Target, a multidrug transporter from Bacillota (possibly a single domain of it): MEDGRFTKQDWKLFKEKLSGWQEAYMDKLNREYMEILNGEGNPSDKFWHLEKRIKTDKRSPGVQLQLTRTDMVWNIIALINNEVISLEDLNGFSDTLKETVDRILA

Starting binder, a 63-residue minibinder: VTVEPTDSADELKRKIADALLREYGVPPEDIDLNDRNDVNLVARNYPPLYDAARALDAALARQ

This is the structural model for those sequences.
């Protein structure tokens, strides 16, 4: 936890961006679910495939995460690792935060 | 949290959100419950609050 190294502005920006990131990710998930339902197979197989996907996907940080400033950097790492966002989505964050994320991912 | 009979739906949602934030260990300075975006983030990331808010809205609409 490196709260003293990141501005309160980074936390405010994270909260502002997170809404859009999670909504876009869930829009992508919903489209994948529609493809499951529209695809080949028995209705029961589709139903249980969808249930399994939702059960797994709700654990993704693109769906839900711990909303604390202390966890901000780790949440960003998890969002990148789960392909919810990319490094380009960090435009506007402090250089210190971006450098920290780059170091952890290296 | 104390629910009062005169609480508006928004006041009740805020009381529930505050109680849930304490339950989930979220420091009060990290979330501004007067900020609409912050309230929406809480609802999205903590499903019990989202479900409670929807149920309350539905119950109040039947008044």
């Amino acid at each position: 936890m490196e709260d003293g190294r990141f501005t309160k502005q980074d936390w405010k920006l994270f909260k502002e961006k997170l809404s859009g990131w999670q909504e876009a990710y869930m829009d992508k998930l919903n489209r994948e679910y529609m493809e499951i339902l529209n695809g080949e197979g028995n209705p029961s197989d589709k139903f249980w495939h969808l249930e399994k996907r939702i059960k797994t996907d709700k654990r993704s940080p693109g769906v839900q995460l711990q909303l604390t400033r202390t966890d901000m950097v780790w949440n960003i790492i998890a969002l990148i690792n789960n392909e919810v966002i990319s490094l380009e989505d960090l435009n506007g964050f402090s250089d210190t935060l971006k450098e920290t994320v780059d170091r952890i991912l290296a | 949290v104390t629910v009062e009979p005169t609480d508006s739906a928004d006041e009740l949602k805020r009381k529930i959100a505050d109680a849930l934030l304490r339950e989930y260990g979220v420091p009060p300075e990290d979330i501004d419950l007067n900020d609409r975006n912050d309230v929406n983030l809480v609802a999205r990331n903590y499903p019990p609050l989202y479900d409670a808010a929807r149920a309350l809205d539905a119950a109040l609409a039947r008044q």

All structures and binding effects here are computed predictions rather than measurements.

## Variant 1

With the starting binder as the reference, what do Leu41Gln in its second helix and Pro47Leu in its third do?

Prediction: The variant ranks far worse and cannot be placed reliably on the target. Leu41 originally lies against the target's Lys15, Leu18 and Ser19, and Pro47 against its Gln64. Polar glutamine may suit that partly greasy patch poorly, though losing the rigid proline could also matter.

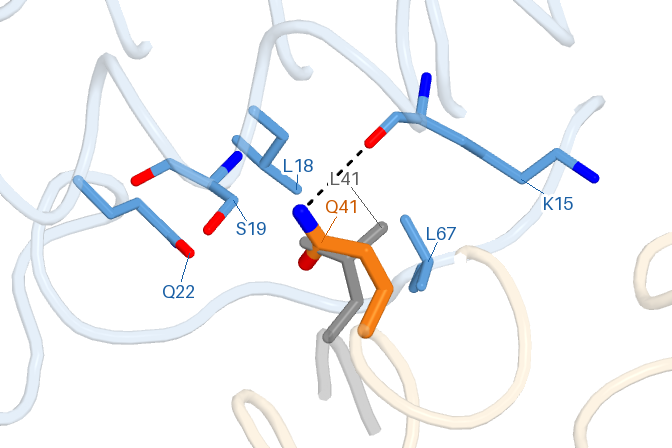
Leu41Gln near target Lys15, Leu18 and Ser19, with the old side chain gray, the new one orange and target residues blue. Each close-up shows one of several predicted models, with close polar atoms joined by dashes; some don't hold up in repeat predictions, and the text doesn't count them.

## Variant 2

How does the binder fare with Asp30Tyr in a loop and Asp38Met in the second helix?

Prediction: Modelled binding is much weaker, with no dependable pose. Asp30 normally nestles against the target's Trp11, Thr68 and Arg69, while Asp38 forms a salt bridge with its Lys15. Removing both acids beside these basic residues probably costs electrostatic attraction.

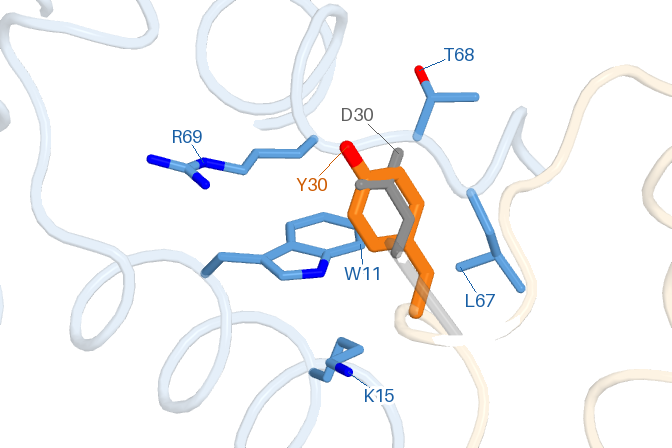
Asp30Tyr laid onto the reference pose, near target Trp11, Lys15, Thr68 and Arg69.

## Variant 3

What follows from Ile31Val in the loop and Asn40Ser in the second helix?

Prediction: Predicted binding is stronger, and this becomes the reference. Ile31 rests on the target's Leu67, whereas the shorter valine only grazes Leu67 and Lys15. Binder Leu41 gains contact with Leu67 as Asn45 loses it. Position 40 makes no lasting contact either way. Repacking around Leu67 may help, but neither mutation is tested alone.

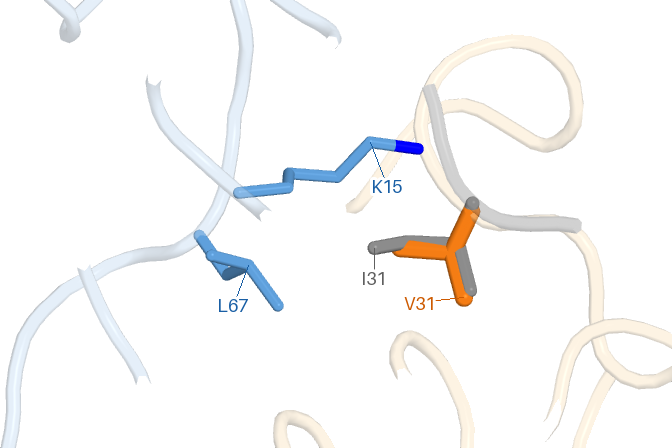
Ile31Val beside target Lys15 and Leu67.

## Variant 4

Does the binder's loop mutation Asn34Ser make a difference?

Prediction: The ranking is essentially unchanged, so the reference stays. Neither asparagine nor the smaller serine engages the target consistently.

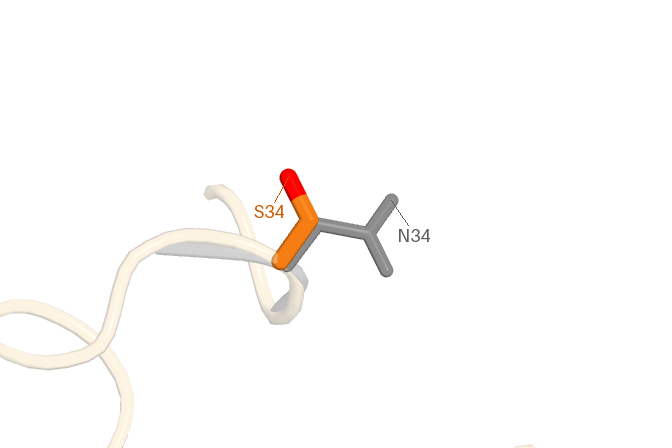
Asn34Ser, with no target residue near enough to draw.

## Variant 5

What if Asn34Ser is paired with Ala55Arg in the binder's third helix?

Prediction: Predicted binding stays about level, and the pair is not kept. Arginine adds length and positive charge, but neither position holds a contact with the target before or after.

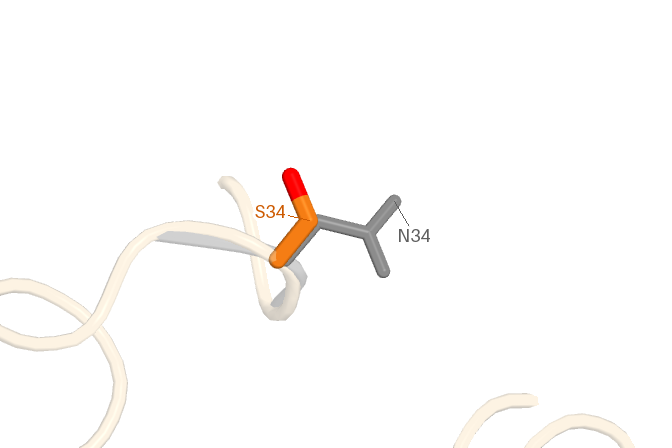
Asn34Ser, with no target residue in range.

## Variant 6

What do Tyr24Phe in the first helix and Tyr46Gln in the loop after the second do?

Prediction: The modelled interaction gets weaker. Phe24 keeps the hydrogen bond to target Gln66, which uses the binder's backbone. Tyr46 hydrogen-bonds to Gln66 and the Leu67 backbone and leans on Leu67, but glutamine only brushes them. That loss is the likelier cause, despite new packing by binder Val31 and Asn45.

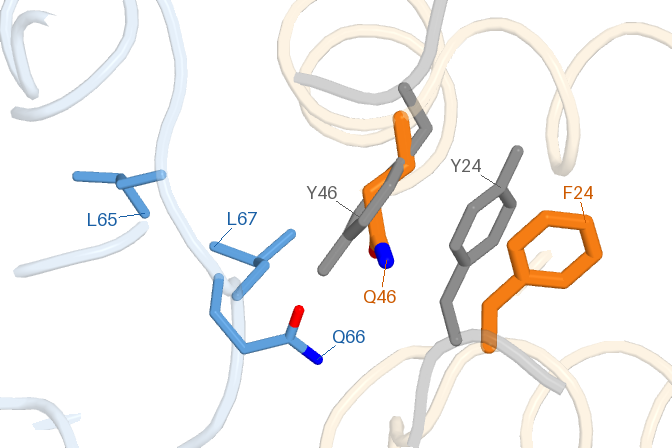
Tyr46Gln and Tyr24Phe near target Leu65, Gln66 and Leu67.

## Variant 7

How does Thr6Asp, in an early binder loop, combine with Ala55Arg?

Prediction: This variant ranks far better and becomes the reference. Neither site makes steady target contact before or after, although binder Val26 regains the packing on target Thr68 that it has in the starting design. The contacts hardly explain so large a gain. Ala55Arg is neutral alongside Asn34Ser, but Thr6Asp is never tested alone.

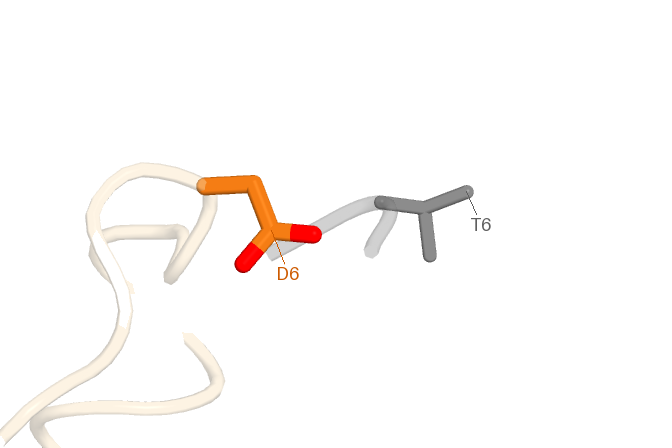
Thr6Asp, with the old binder laid onto the new pose and no target residue nearby.

## Variant 8

What happens when the binder takes Asp30Met and Asp38Lys?

Prediction: Predicted binding is far weaker, and the pose becomes uncertain. Methionine lacks the compact carboxylate that sits by target Arg69. Lys38 puts a positive charge where aspartate pairs with target Lys15, so repulsion is plausible.

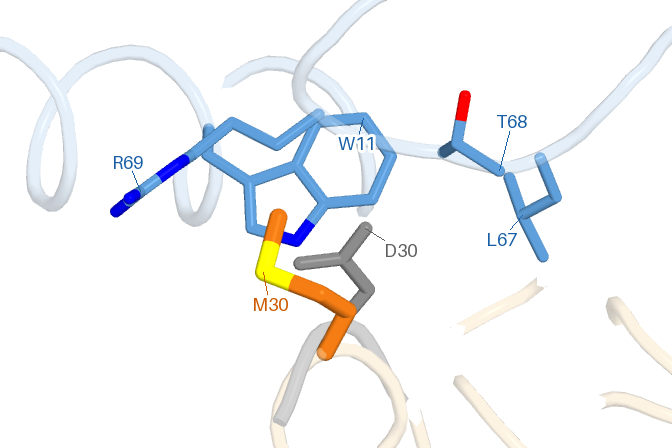
Asp30Met laid onto the reference pose, near target Trp11, Thr68 and Arg69.

## Variant 9

What is the effect of Tyr46Arg alone?

Prediction: It is predicted to weaken binding. Arginine still hydrogen-bonds to target Gln66, but bonds to the backbone of Leu65 instead of Leu67 and no longer lies against Leu67. Binder Asn45 picks up Leu67 contact, apparently without making up for the aromatic ring.

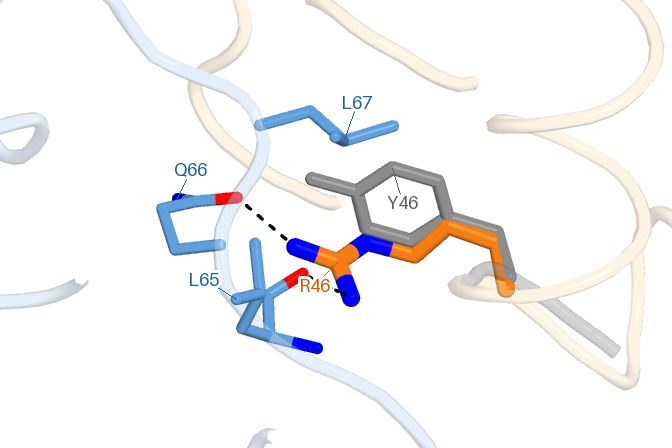
Tyr46Arg beside target Leu65, Gln66 and Leu67.

## Variant 10

How do Asp38Pro and Leu41Met, both in the binder's second helix, fare?

Prediction: The pair ranks much worse and yields no trustworthy pose. Proline removes the salt bridge to target Lys15 and may distort the helix. Flexible methionine may also fit less snugly than leucine among Lys15, Leu18, Ser19 and Leu67.

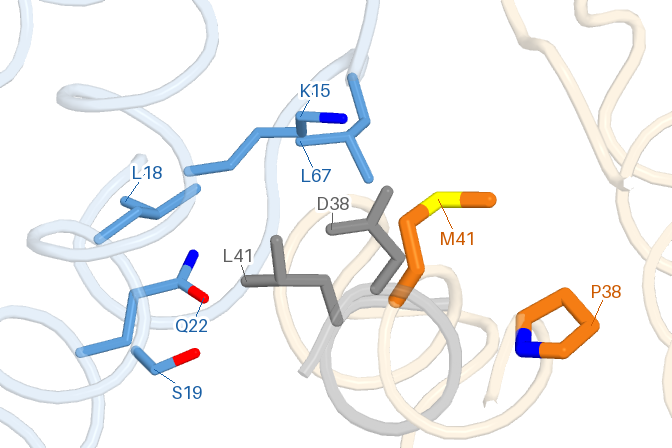
Leu41Met and Asp38Pro laid onto the reference pose, near target Lys15, Leu18, Ser19 and Leu67.

## Variant 11

What comes of the two loop mutations Val26Arg and Tyr46Ser?

Prediction: Predicted binding is weaker. Val26 touches only target Thr68, while arginine also reaches Leu67 and hydrogen-bonds to Gln66. Binder Arg44 and Pro47 gain contacts too. Ser46, however, loses all of tyrosine's contacts, which seems to outweigh these additions.

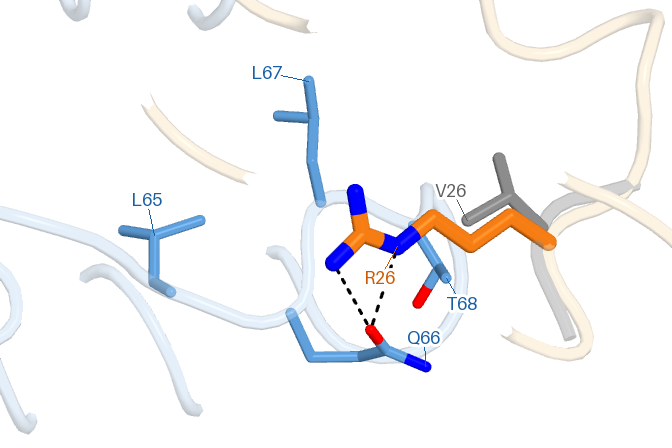
Val26Arg near target Gln66, Leu67 and Thr68.

## Variant 12

What does Asp30Trp do by itself?

Prediction: The modelled interaction gets far weaker, with no well-defined placement. Asp30 hydrogen-bonds through its backbone to target Trp11 and Lys15, and through its side chain to the Arg69 backbone. A bulky indole cannot accept that last bond and probably crowds the site. Here, changing position 30 is enough, even with Asp38 intact.

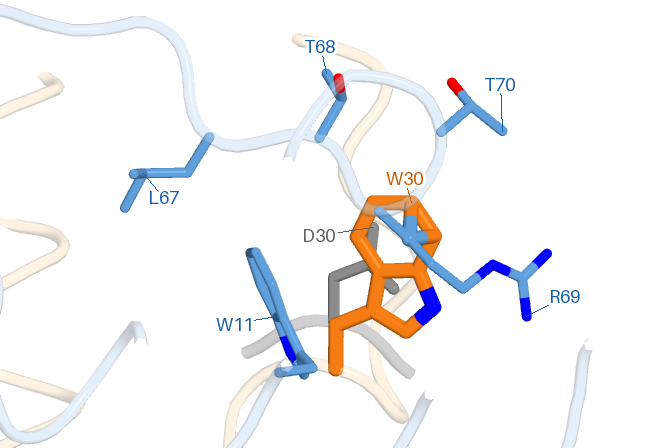
Asp30Trp near target Trp11, Thr68 and Arg69.

## Variant 13

How does the second helix respond to Leu41Ile and Asn45Gln?

Prediction: The variant ranks far worse. Ile41 loses target Ser19. Gln45 keeps asparagine's hydrogen bonds to target Gln22 and the Leu65 backbone, and adds packing on Gln64 and Leu65. Despite other small gains, binder Tyr46 loses its Gln66 bond and Leu67 packing, and Arg44 its Glu23 packing. Altered branching and length may be displacing these neighbours.

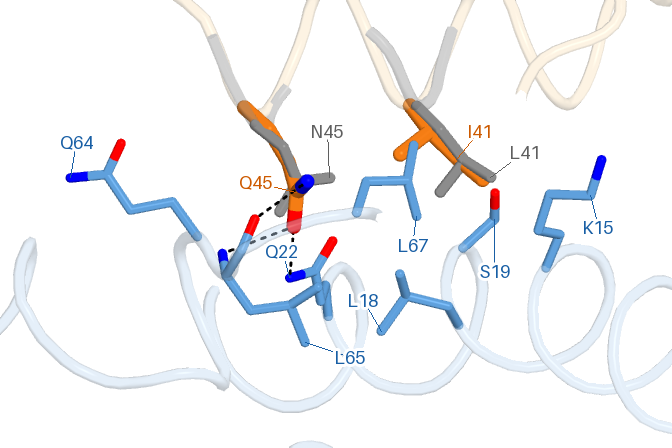
Asn45Gln and Leu41Ile near target Leu18, Ser19, Gln22 and Leu65.

## Variant 14

What does Asn34Ser do in the current reference, which carries Asp6 and Arg55?

Prediction: Predicted binding is stronger, and this becomes the reference. Position 34 still has no stable target contact, so the contacts offer no explanation. Since the same mutation is neutral earlier, the benefit may depend on the background or reflect variation between predictions.

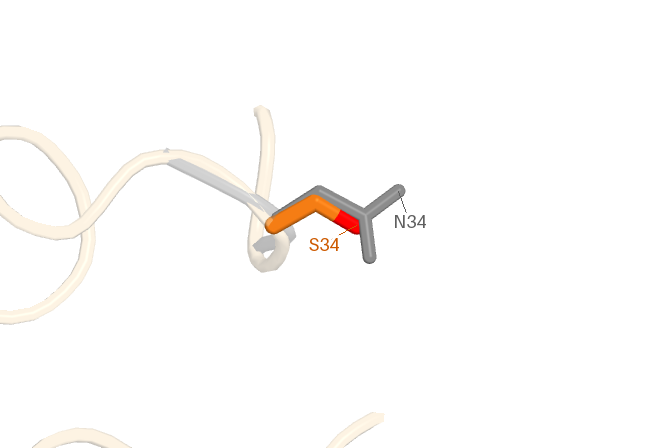
Asn34Ser, with no target residue close enough to show.

## Variant 15

What results from Asp30Glu together with Asp38Ile?

Prediction: The pair is predicted to weaken binding greatly. Glu30 keeps the charge and hydrogen bonds but loses contact with target Thr68. Ile38 still touches target Lys15 but cannot form a salt bridge. Either loss could be responsible, and new contacts from binder Arg44, Asn45 and Pro47 do not compensate.

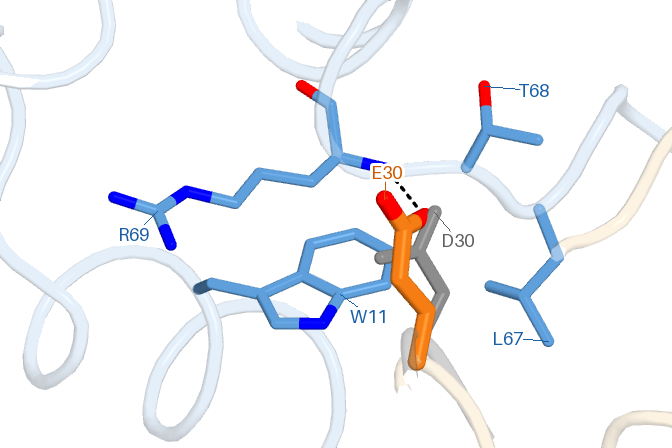
Asp30Glu near target Trp11, Thr68 and Arg69.

## Variant 16

How does the binder do with Val26Arg and Asn45Asp?

Prediction: It ranks far worse, without a reliable docked position. Arg26 is compatible with a pose in variant 11, so suspicion falls on Asp45. Asparagine's amide can donate a hydrogen bond to the target's Leu65 backbone, which a carboxylate cannot.

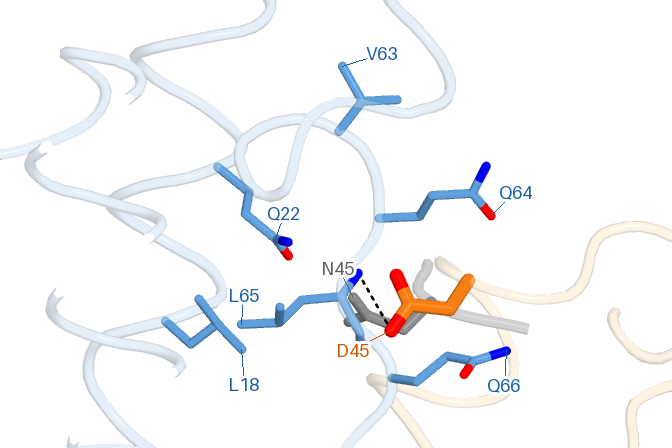
Asn45Asp near target Gln22, Gln64 and Leu65.

## Variant 17

What about Asp38Ile with Asn45Thr?

Prediction: Modelled binding is much weaker, and no convincing complex emerges. Isoleucine gives up the charge pairing with target Lys15. Threonine, short and branched, may be unable to link target Gln22 and Leu65 as asparagine does.

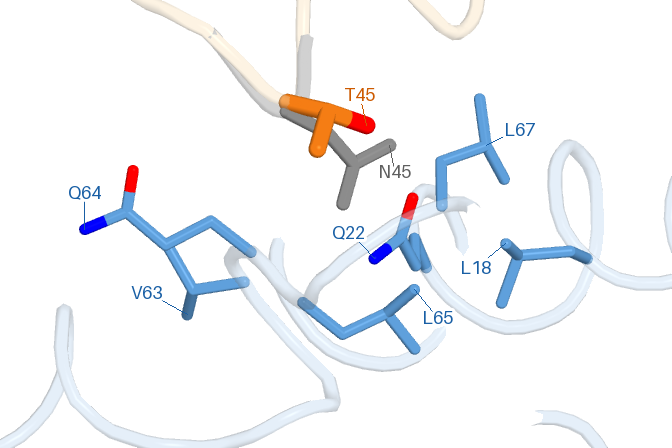
Asn45Thr laid onto the reference pose, near target Gln22 and Leu65.

## Variant 18

How do Asp38Ala and Asn45Tyr compare with the reference?

Prediction: They rank much worse, leaving the binder's placement unresolved. Alanine offers target Lys15 no charge partner, and tyrosine is probably too large for asparagine's spot between target Gln22 and Leu65. Their separate effects are unknown.

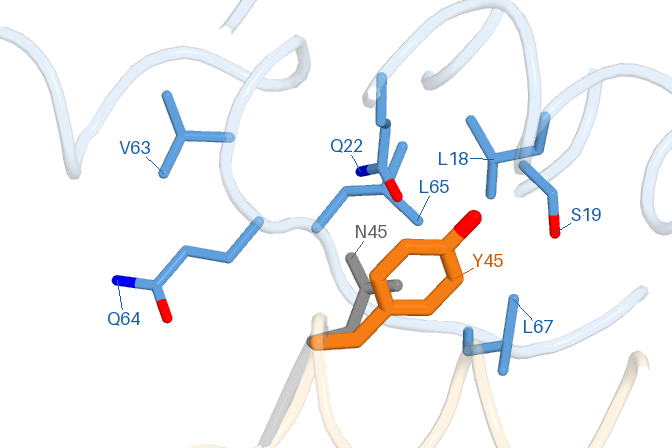
Asn45Tyr laid onto the reference pose, near target Leu18, Gln22 and Leu65.

## Variant 19

What does the binder's loop mutation Val31Asn do?

Prediction: The modelled interaction gets weaker. Asparagine keeps valine's faint touch on target Lys15 but loses the one on Leu67, while binder Pro47 gains contact with Gln64. A nonpolar side chain seems better suited beside Leu67.

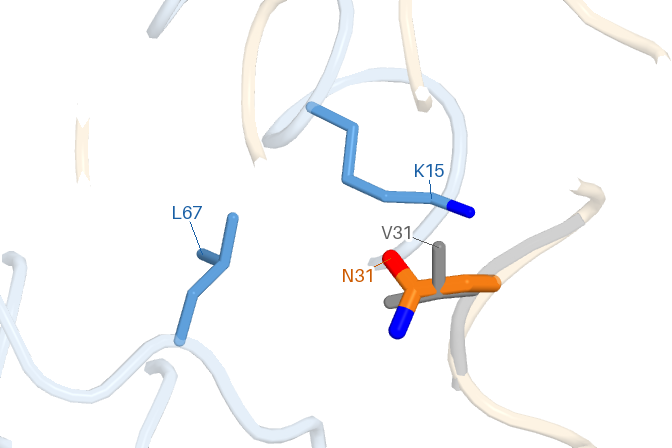
Val31Asn beside target Lys15 and Leu67.

## What this target wants

The best design is variant 14, carrying Thr6Asp, Ile31Val, Asn34Ser, Asn40Ser and Ala55Arg. It ranks far better than the start, and its interface is predicted with confidence.

Final sequence: VTVEPDDSADELKRKIADALLREYGVPPEDVDLSDRNDVSLVARNYPPLYDAARRLDAALARQ

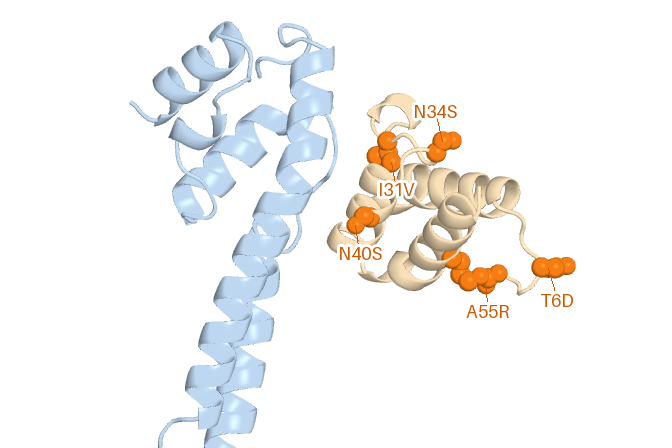
The final complex, with the target pale blue, the binder pale orange and side chains that differ from the start as orange spheres.

The predictions favor a compact acid at binder position 30, against target Trp11, Thr68 and Arg69, and another at 38, pairing with Lys15. They favor leucine at 41 on the patch around Leu18 and Leu67, asparagine at 45 linking Gln22 to the Leu65 backbone, and tyrosine at 46 for both hydrogen bonding and packing at Gln66 and Leu67. The evidence for 38, 41 and 45 comes only from paired mutations.

Around this core, a small nonpolar residue suits binder position 31, Val26 rests on target Thr68, and the Tyr24 backbone bonds to Gln66. Binder Asn37, bonding to Lys15 and Ser19, and Arg44, forming a salt bridge with Glu23, also contribute contacts but are never varied.

The predictions argue against bulk at 30, loss of the acid at 38, reshaping 41 and 45, and replacing the ring at 46 with a polar chain. The improved variants all leave this core intact and change only residues with light or no steady target contact.